# Minibinder mutants against a Lactobacillales acylphosphatase

The target was an acylphosphatase from Lactobacillales.

Target sequence: MKAVHMNASGQVQAVGFRYTTKLLADRLKVTGWVKNNPDGTVEIEAQAPDAVLDQFIDGVKASPSPSGRVNKLTVKSIPLFEGQDFIVKY

Starting binder sequence: SNMTLEELMKRFEALDEIAKRRLAAAEGRDPEAAAKYRRILGFIAMIDDYLERAFIERDKRRNQ

Computed backbone of the complex, before any changes:
Amino acid sequence: MKAVHMNASGQVQAVGFRYTTKLLADRLKVTGWVKNNPDGTVEIEAQAPDAVLDQFIDGVKASPSPSGRVNKLTVKSIPLFEGQDFIVKY
Amino acid sequence: SNMTLEELMKRFEALDEIAKRRLAAAEGRDPEAAAKYRRILGFIAMIDDYLERAFIERDKRRNQ
């Protein structure tokens, strides 16, 4: 089990990015959340077994939305957290 | 005929692209137009929030 905090820059708002990130997370059984930031970036926290989390990070880098484009993704290890699902925050 | 959530999302993506181009054209040249397109982009962002909630609610119904 590992957990990460991520910030995605690019064409990541207003293209279904949060919804498709949630779809990817639900399919992979990742827990955490995704939210739009006021600066136009997307913030994500995610937790899963190591190999699963790596798959999730790769999917986000490639953009889970066909209309999206991730130009930069920063990834930082964080402490494990409690949660049972992956939600979109508003 | 009803427009699907997917079709509606694509239309707002197109409007977002247009509004971004018009804002870029107005920036530094026409402050009134720039302010208008920033407000339009803010409205599109609100619509994106509602559309994403609608996708999530539809998915919950399909999984029940």

Every structure and binding effect described here was computed, not measured.

## E52->I

The first mutant replaced binder E52, in helix 2, with isoleucine. The starting design, which was the initial incumbent, had no reliable position on the target, so its residues had no assignable contacts. The mutant underperformed in silico. It was not reliably placed either, leaving the decline unexplained.

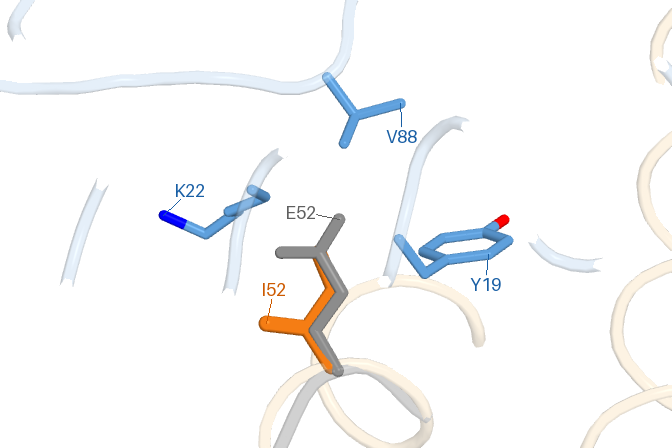
E52->I near target Y19, K22 and V88, with the old binder overlaid on the new pose, the old side chain in gray, the new one in orange and target residues in blue. Only one of the repeated predictions is pictured each time, with dashes for its possible hydrogen bonds; the text goes by what most predictions agree on, which may be fewer bonds.

## D59->F

Binder D59, late in helix 2 and without defined contacts, became phenylalanine. This exchange of a small acid for an aromatic ring was computed to be unfavorable. No dependable binding mode emerged to suggest why.

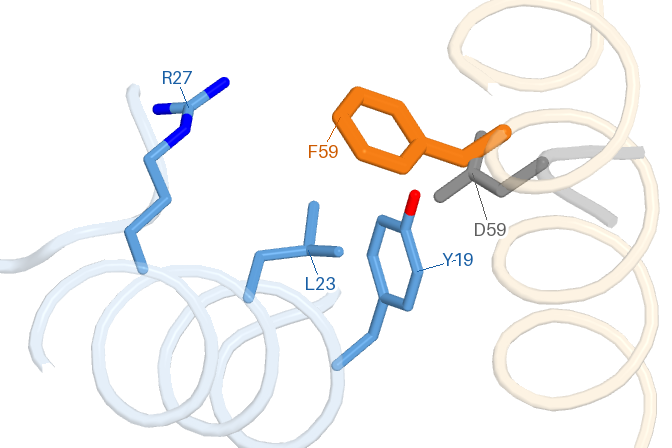
D59->F near target Y19, L23 and R27, with the old binder overlaid on the new pose.

## D49->Y

Tyrosine replaced binder D49, another helix 2 acid with no assigned partner. The mutant was a poorer predicted binder than the incumbent. Its placement stayed uncertain, so lost charge could not be distinguished from added bulk as the cause.

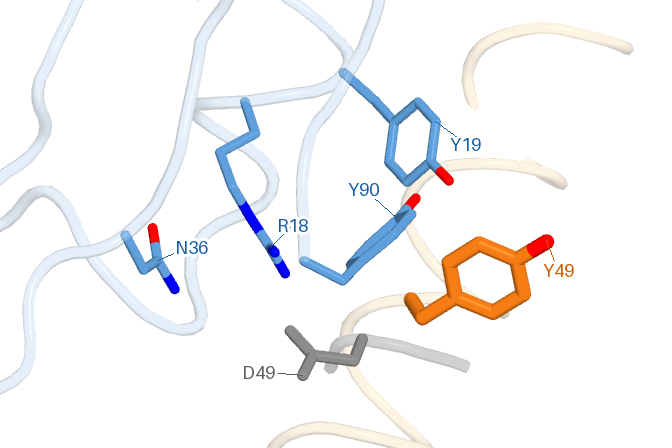
D49->Y with target R18, Y19, N36 and Y90.

## D48->P

Binder D48, in helix 2 and likewise lacking known contacts, was changed to proline. The mutation was expected to hurt, and the complex remained unresolved. Proline tends to disrupt helices, although removal of the aspartate may itself have mattered.

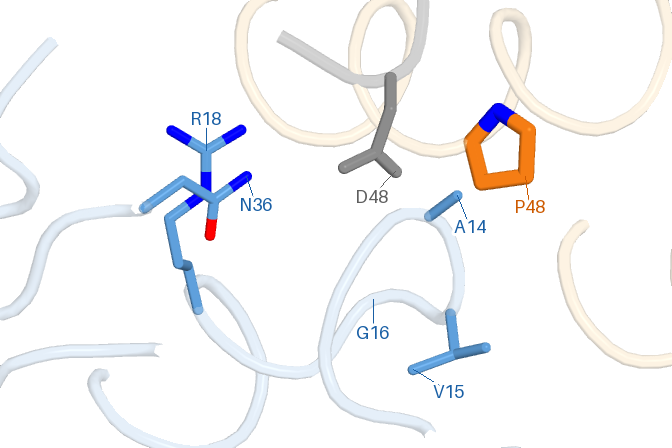
D48->P with target A14, V15, G16, R18 and N36.

## E13->L

In binder helix 1, leucine replaced E13, whose contacts were undetermined. The mutant underperformed the incumbent in silico. The added hydrophobic surface produced no credible docking arrangement from which to infer a reason.

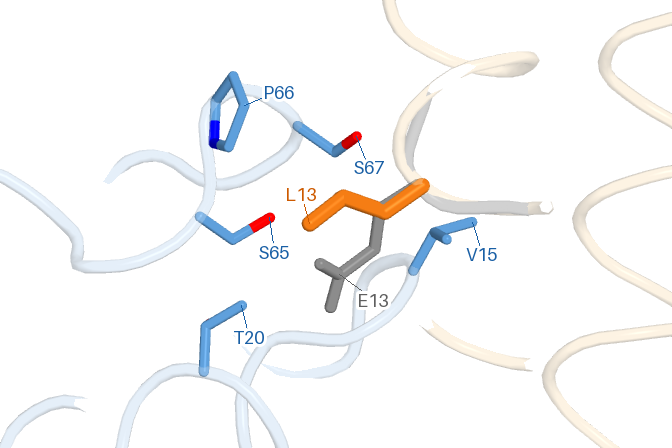
E13->L near target V15, T20 and S67, with the old binder overlaid on the new pose.

## D48->I

Isoleucine was placed at binder D48 in helix 2, still without established partners. The change was computed to be unfavorable, and the starting design remained the incumbent. No trustworthy contacts appeared, but the similar result with proline suggested that the aspartate might be useful.

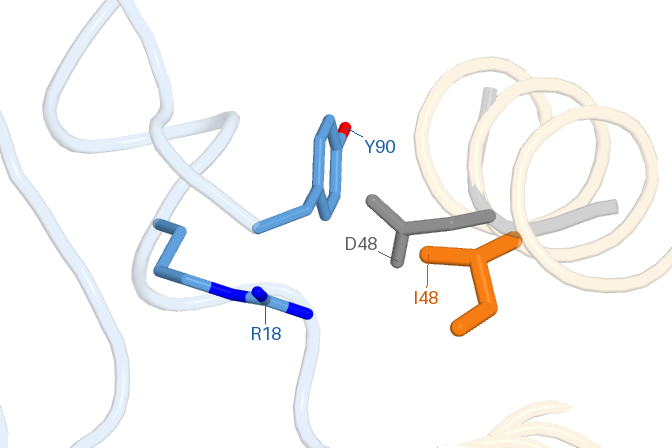
D48->I near target R18 and Y90, with the old binder overlaid on the new pose.

## F12->L

Binder F12, a helix 1 residue with no assignable contacts, became the smaller but still hydrophobic leucine. This mutant outperformed the starting design by a wide margin in silico and became the incumbent.

The binder now adopted a defined pose, with both helices touching the target, yet L12 made no consistent target contact. The effect was therefore probably indirect. Leucine may have let the helices pack together in a way that presented their binding surface better than the bulkier ring allowed.

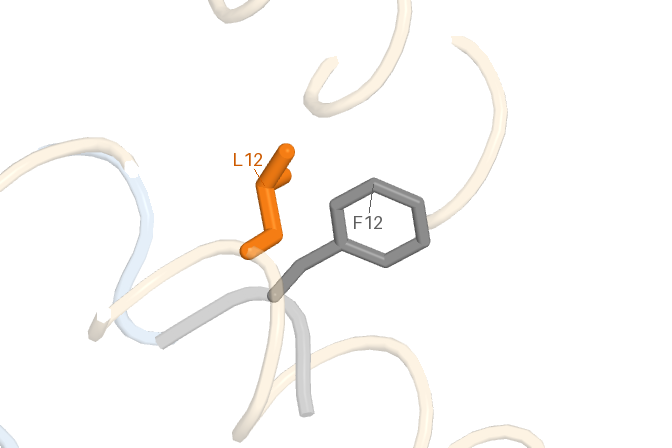
F12->L in the binder, with no target residue near enough to draw.

## E13->M + D49->V

Two binder acids were made hydrophobic. In the incumbent, E13 in helix 1 rested against target V15 and hydrogen-bonded to target S67, while D49 in helix 2 formed a salt bridge with target R18 and touched target Y90.

The double mutant was a far poorer predicted binder and lost the defined pose. Neither methionine nor valine can reproduce a carboxylate's polar interactions, which plausibly explained the loss, though the two effects could not be separated.

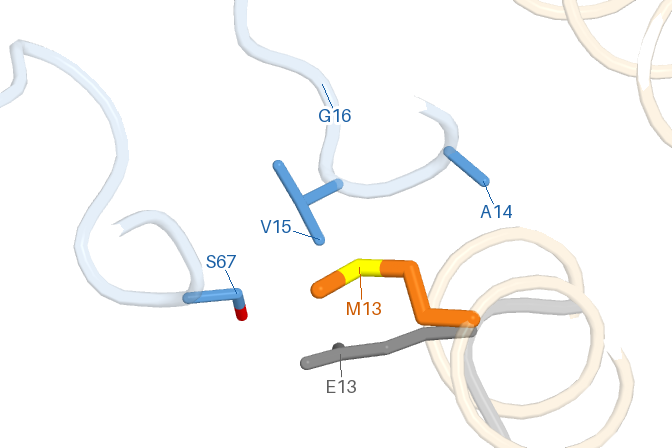
E13->M near target A14, V15, G16 and S67, with the mutant overlaid on the earlier pose.

## D48->E

Binder D48 in helix 2 was lengthened by one methylene group to glutamate. The aspartate lay against target A14, hydrogen-bonded to its backbone and formed a salt bridge with target R18.

The mutation was computed to be strongly unfavorable, and the binder could no longer be placed with confidence. Since the charge was preserved, the site appeared to depend on the exact reach of the shorter side chain.

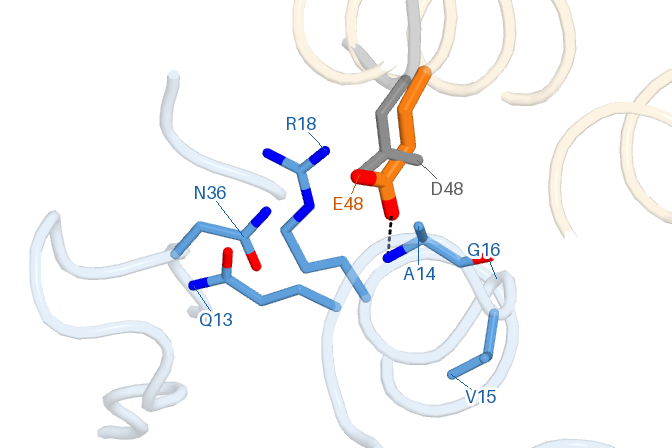
D48->E with target Q13, A14, V15, G16, R18 and N36.

## E52->I

Isoleucine replaced binder E52 in helix 2, this time in the design carrying F12->L. The glutamate contacted target G16, R18, Y19 and Y90 and hydrogen-bonded to the backbone of Y19. The mutant was a better predicted binder and became the incumbent.

I52 kept contact with target R18, Y19 and Y90 and added V88, while giving up G16 and the hydrogen bond. A hydrophobic side chain probably suited the tyrosine rings and valine better than a charged one. The same mutation had underperformed in the starting design, so its benefit seemed to require the arrangement that came with L12.

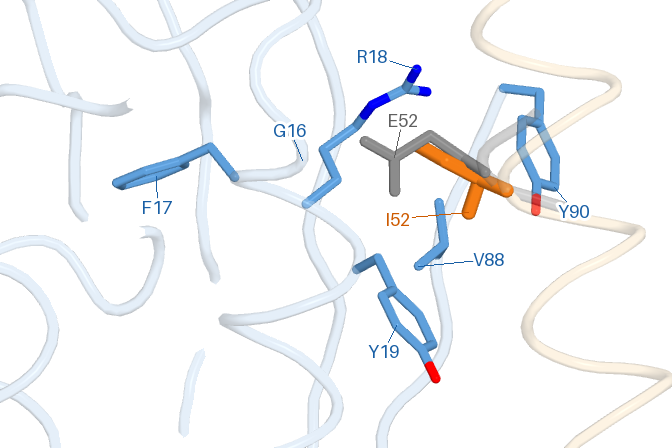
E52->I with target G16, F17, R18, Y19, V88 and Y90.

## I56->R

Arginine was substituted for binder I56, which sat one turn further along helix 2 against target Y19, K22 and V88. The mutant underperformed severely in silico and had no settled binding mode. Arginine likely sacrificed compact hydrophobic packing while bringing a positive charge close to target K22.

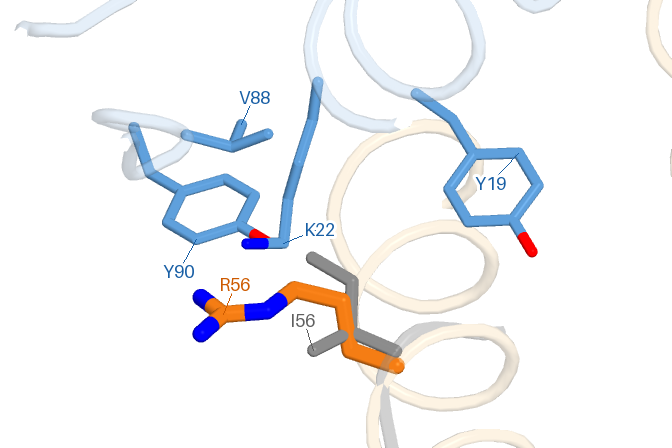
I56->R near target Y19, K22, V88 and Y90, with the mutant overlaid on the earlier pose.

## I52->F

Binder I52, nestled among target R18, Y19, V88 and Y90, was enlarged to phenylalanine. This helix 2 mutation was expected to hurt greatly, and no reliable complex was obtained. Hydrophobicity alone was apparently insufficient, as a rigid ring may not have fitted the space that isoleucine filled.

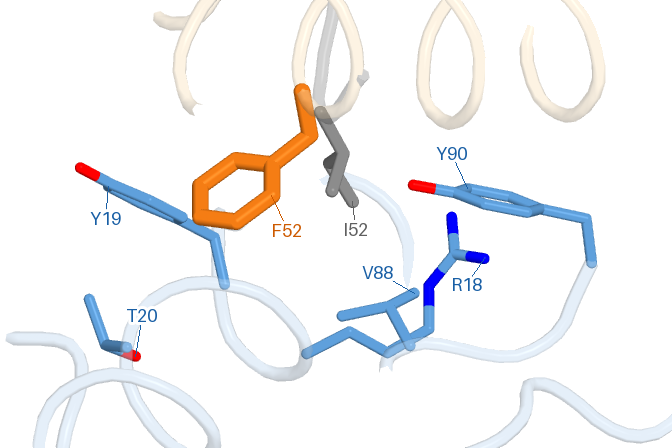
I52->F near target R18, Y19, V88 and Y90, with the mutant overlaid on the earlier pose.

## D49->V + F55->Y

This mutant altered two residues in binder helix 2. D49 paired with target R18 and touched target Y90, and F55 leaned on target Y19. The combination was computed to be highly unfavorable, leaving the binder's position uncertain.

Loss of the salt bridge was a plausible cause, consistent with the earlier pair containing D49->V. The effect of the added hydroxyl at position 55 was not isolated.

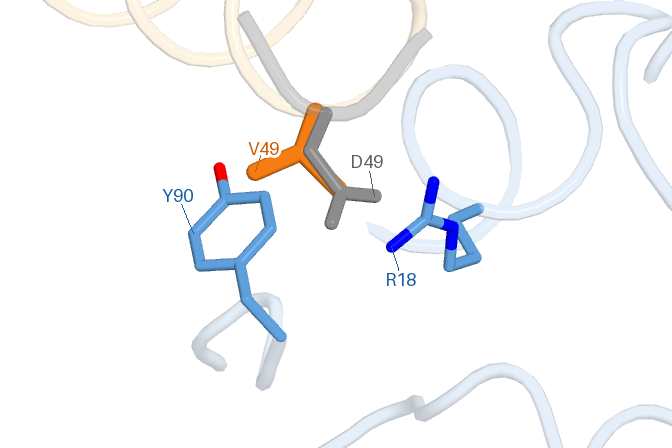
D49->V near target R18 and Y90, with the mutant overlaid on the earlier pose.

## D48->V + D49->I

The adjacent aspartates in binder helix 2 became branched hydrophobic residues. Both formed salt bridges with target R18, with D48 also touching target A14 and D49 touching target Y90.

The result was a much poorer predicted binder with no dependable pose. Removing both carboxylates presumably deprived target R18 of its charge partners, although neither mutation could be blamed individually.

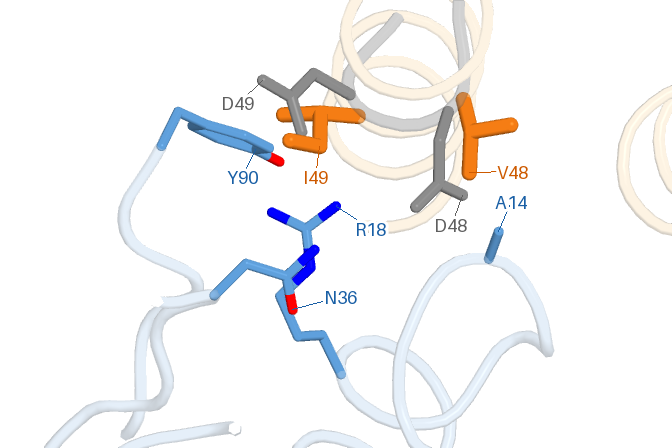
D48->V + D49->I near target A14, R18, N36 and Y90, with the mutant overlaid on the earlier pose.

## D49->L + D59->N

In binder helix 2, leucine replaced D49, the partner of target R18 and Y90, and asparagine replaced D59, which touched and hydrogen-bonded to target Y19. The mutant fell far short of the incumbent in silico, and its contacts could not be assigned.

Asparagine can still form hydrogen bonds, whereas leucine cannot form a salt bridge. That made position 49 the likelier cause, but a cost at position 59 was not excluded.

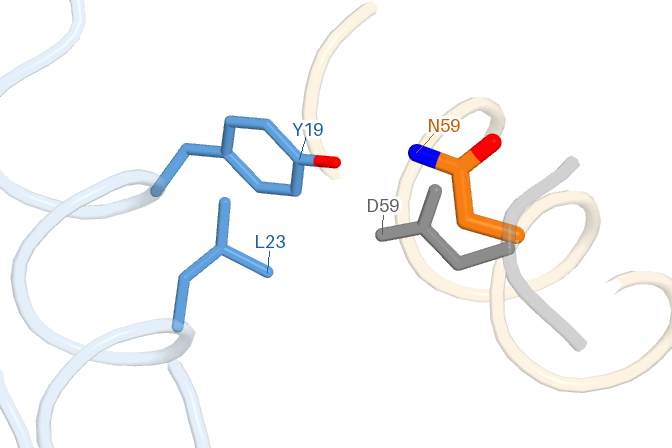
D59->N near target Y19 and L23, with the mutant overlaid on the earlier pose.

## D48->E

Glutamate replaced binder D48 in helix 2, now alongside both L12 and I52. Here the aspartate touched target A14 and formed a salt bridge with target R18. The mutation was again computed to be strongly unfavorable, and the defined pose disappeared. Agreement across two backgrounds supported the inference that side-chain length mattered at this position.

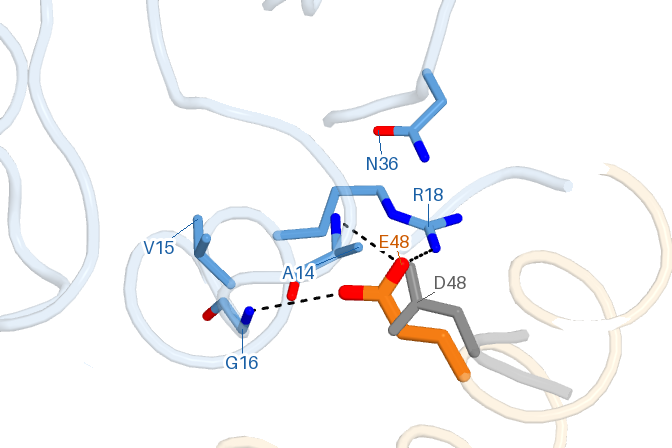
D48->E with target A14, V15, G16, R18 and N36.

## L8->Q + E17->R

In binder helix 1, L8 became polar glutamine and E17 became oppositely charged arginine. Neither original residue touched the target consistently. The pair was expected to help, and the mutant became the incumbent.

Q8 and R17 also lacked persistent target contacts, but binder M9 now lay against target A14 and V15. A small adjustment of helix 1 may have brought it there. The gain could not be assigned to either mutation alone.

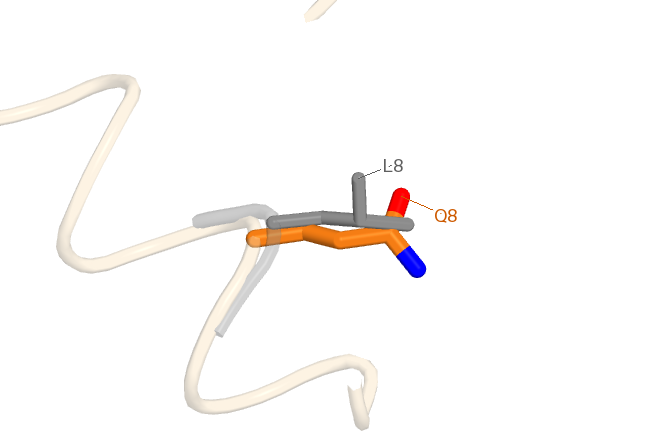
L8->Q in the binder, with no target residue near enough to draw.

## L8->Q + F12->L + E17->R + E52->I

The last incumbent, carrying these four mutations, was the best design overall. It was a far better predicted binder than the start and had a confidently modelled interface.

Final binder sequence: SNMTLEEQMKRLEALDRIAKRRLAAAEGRDPEAAAKYRRILGFIAMIDDYLIRAFIERDKRRNQ

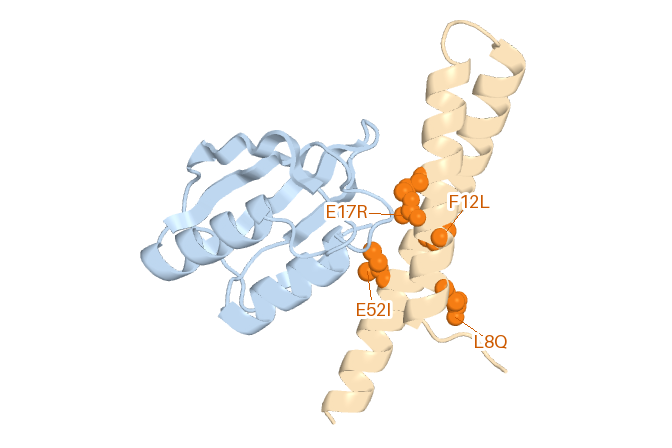
The whole final complex, with the target in pale blue, the binder in pale orange and side chains that differ from the start as orange spheres.

The predictions favored a binder whose helix 2 met target R18 with two short acids, D48 and D49, with D48 also hydrogen-bonding to the backbone of target A14. Next to them, they favored branched hydrophobic residues, I52 and I56, on the target patch formed by Y19, V88 and Y90. Binder F55 and D59 offered target Y19 an aromatic neighbor and a hydrogen bond, and binder R53 touched target Y90, though their individual importance was not established.

On helix 1, binder M9, E13 and D16 covered the target loop at A14 and V15, with E13 hydrogen-bonding to target S67. Residues without direct contacts also mattered: leucine was strongly preferred to phenylalanine at binder position 12, and Q8 with R17 was favored as a pair.

The binder changes to avoid, according to the predictions, were lengthening D48, exchanging the acids at positions 13, 48 and 49 for hydrophobic residues, enlarging I52 to phenylalanine and placing arginine at position 56.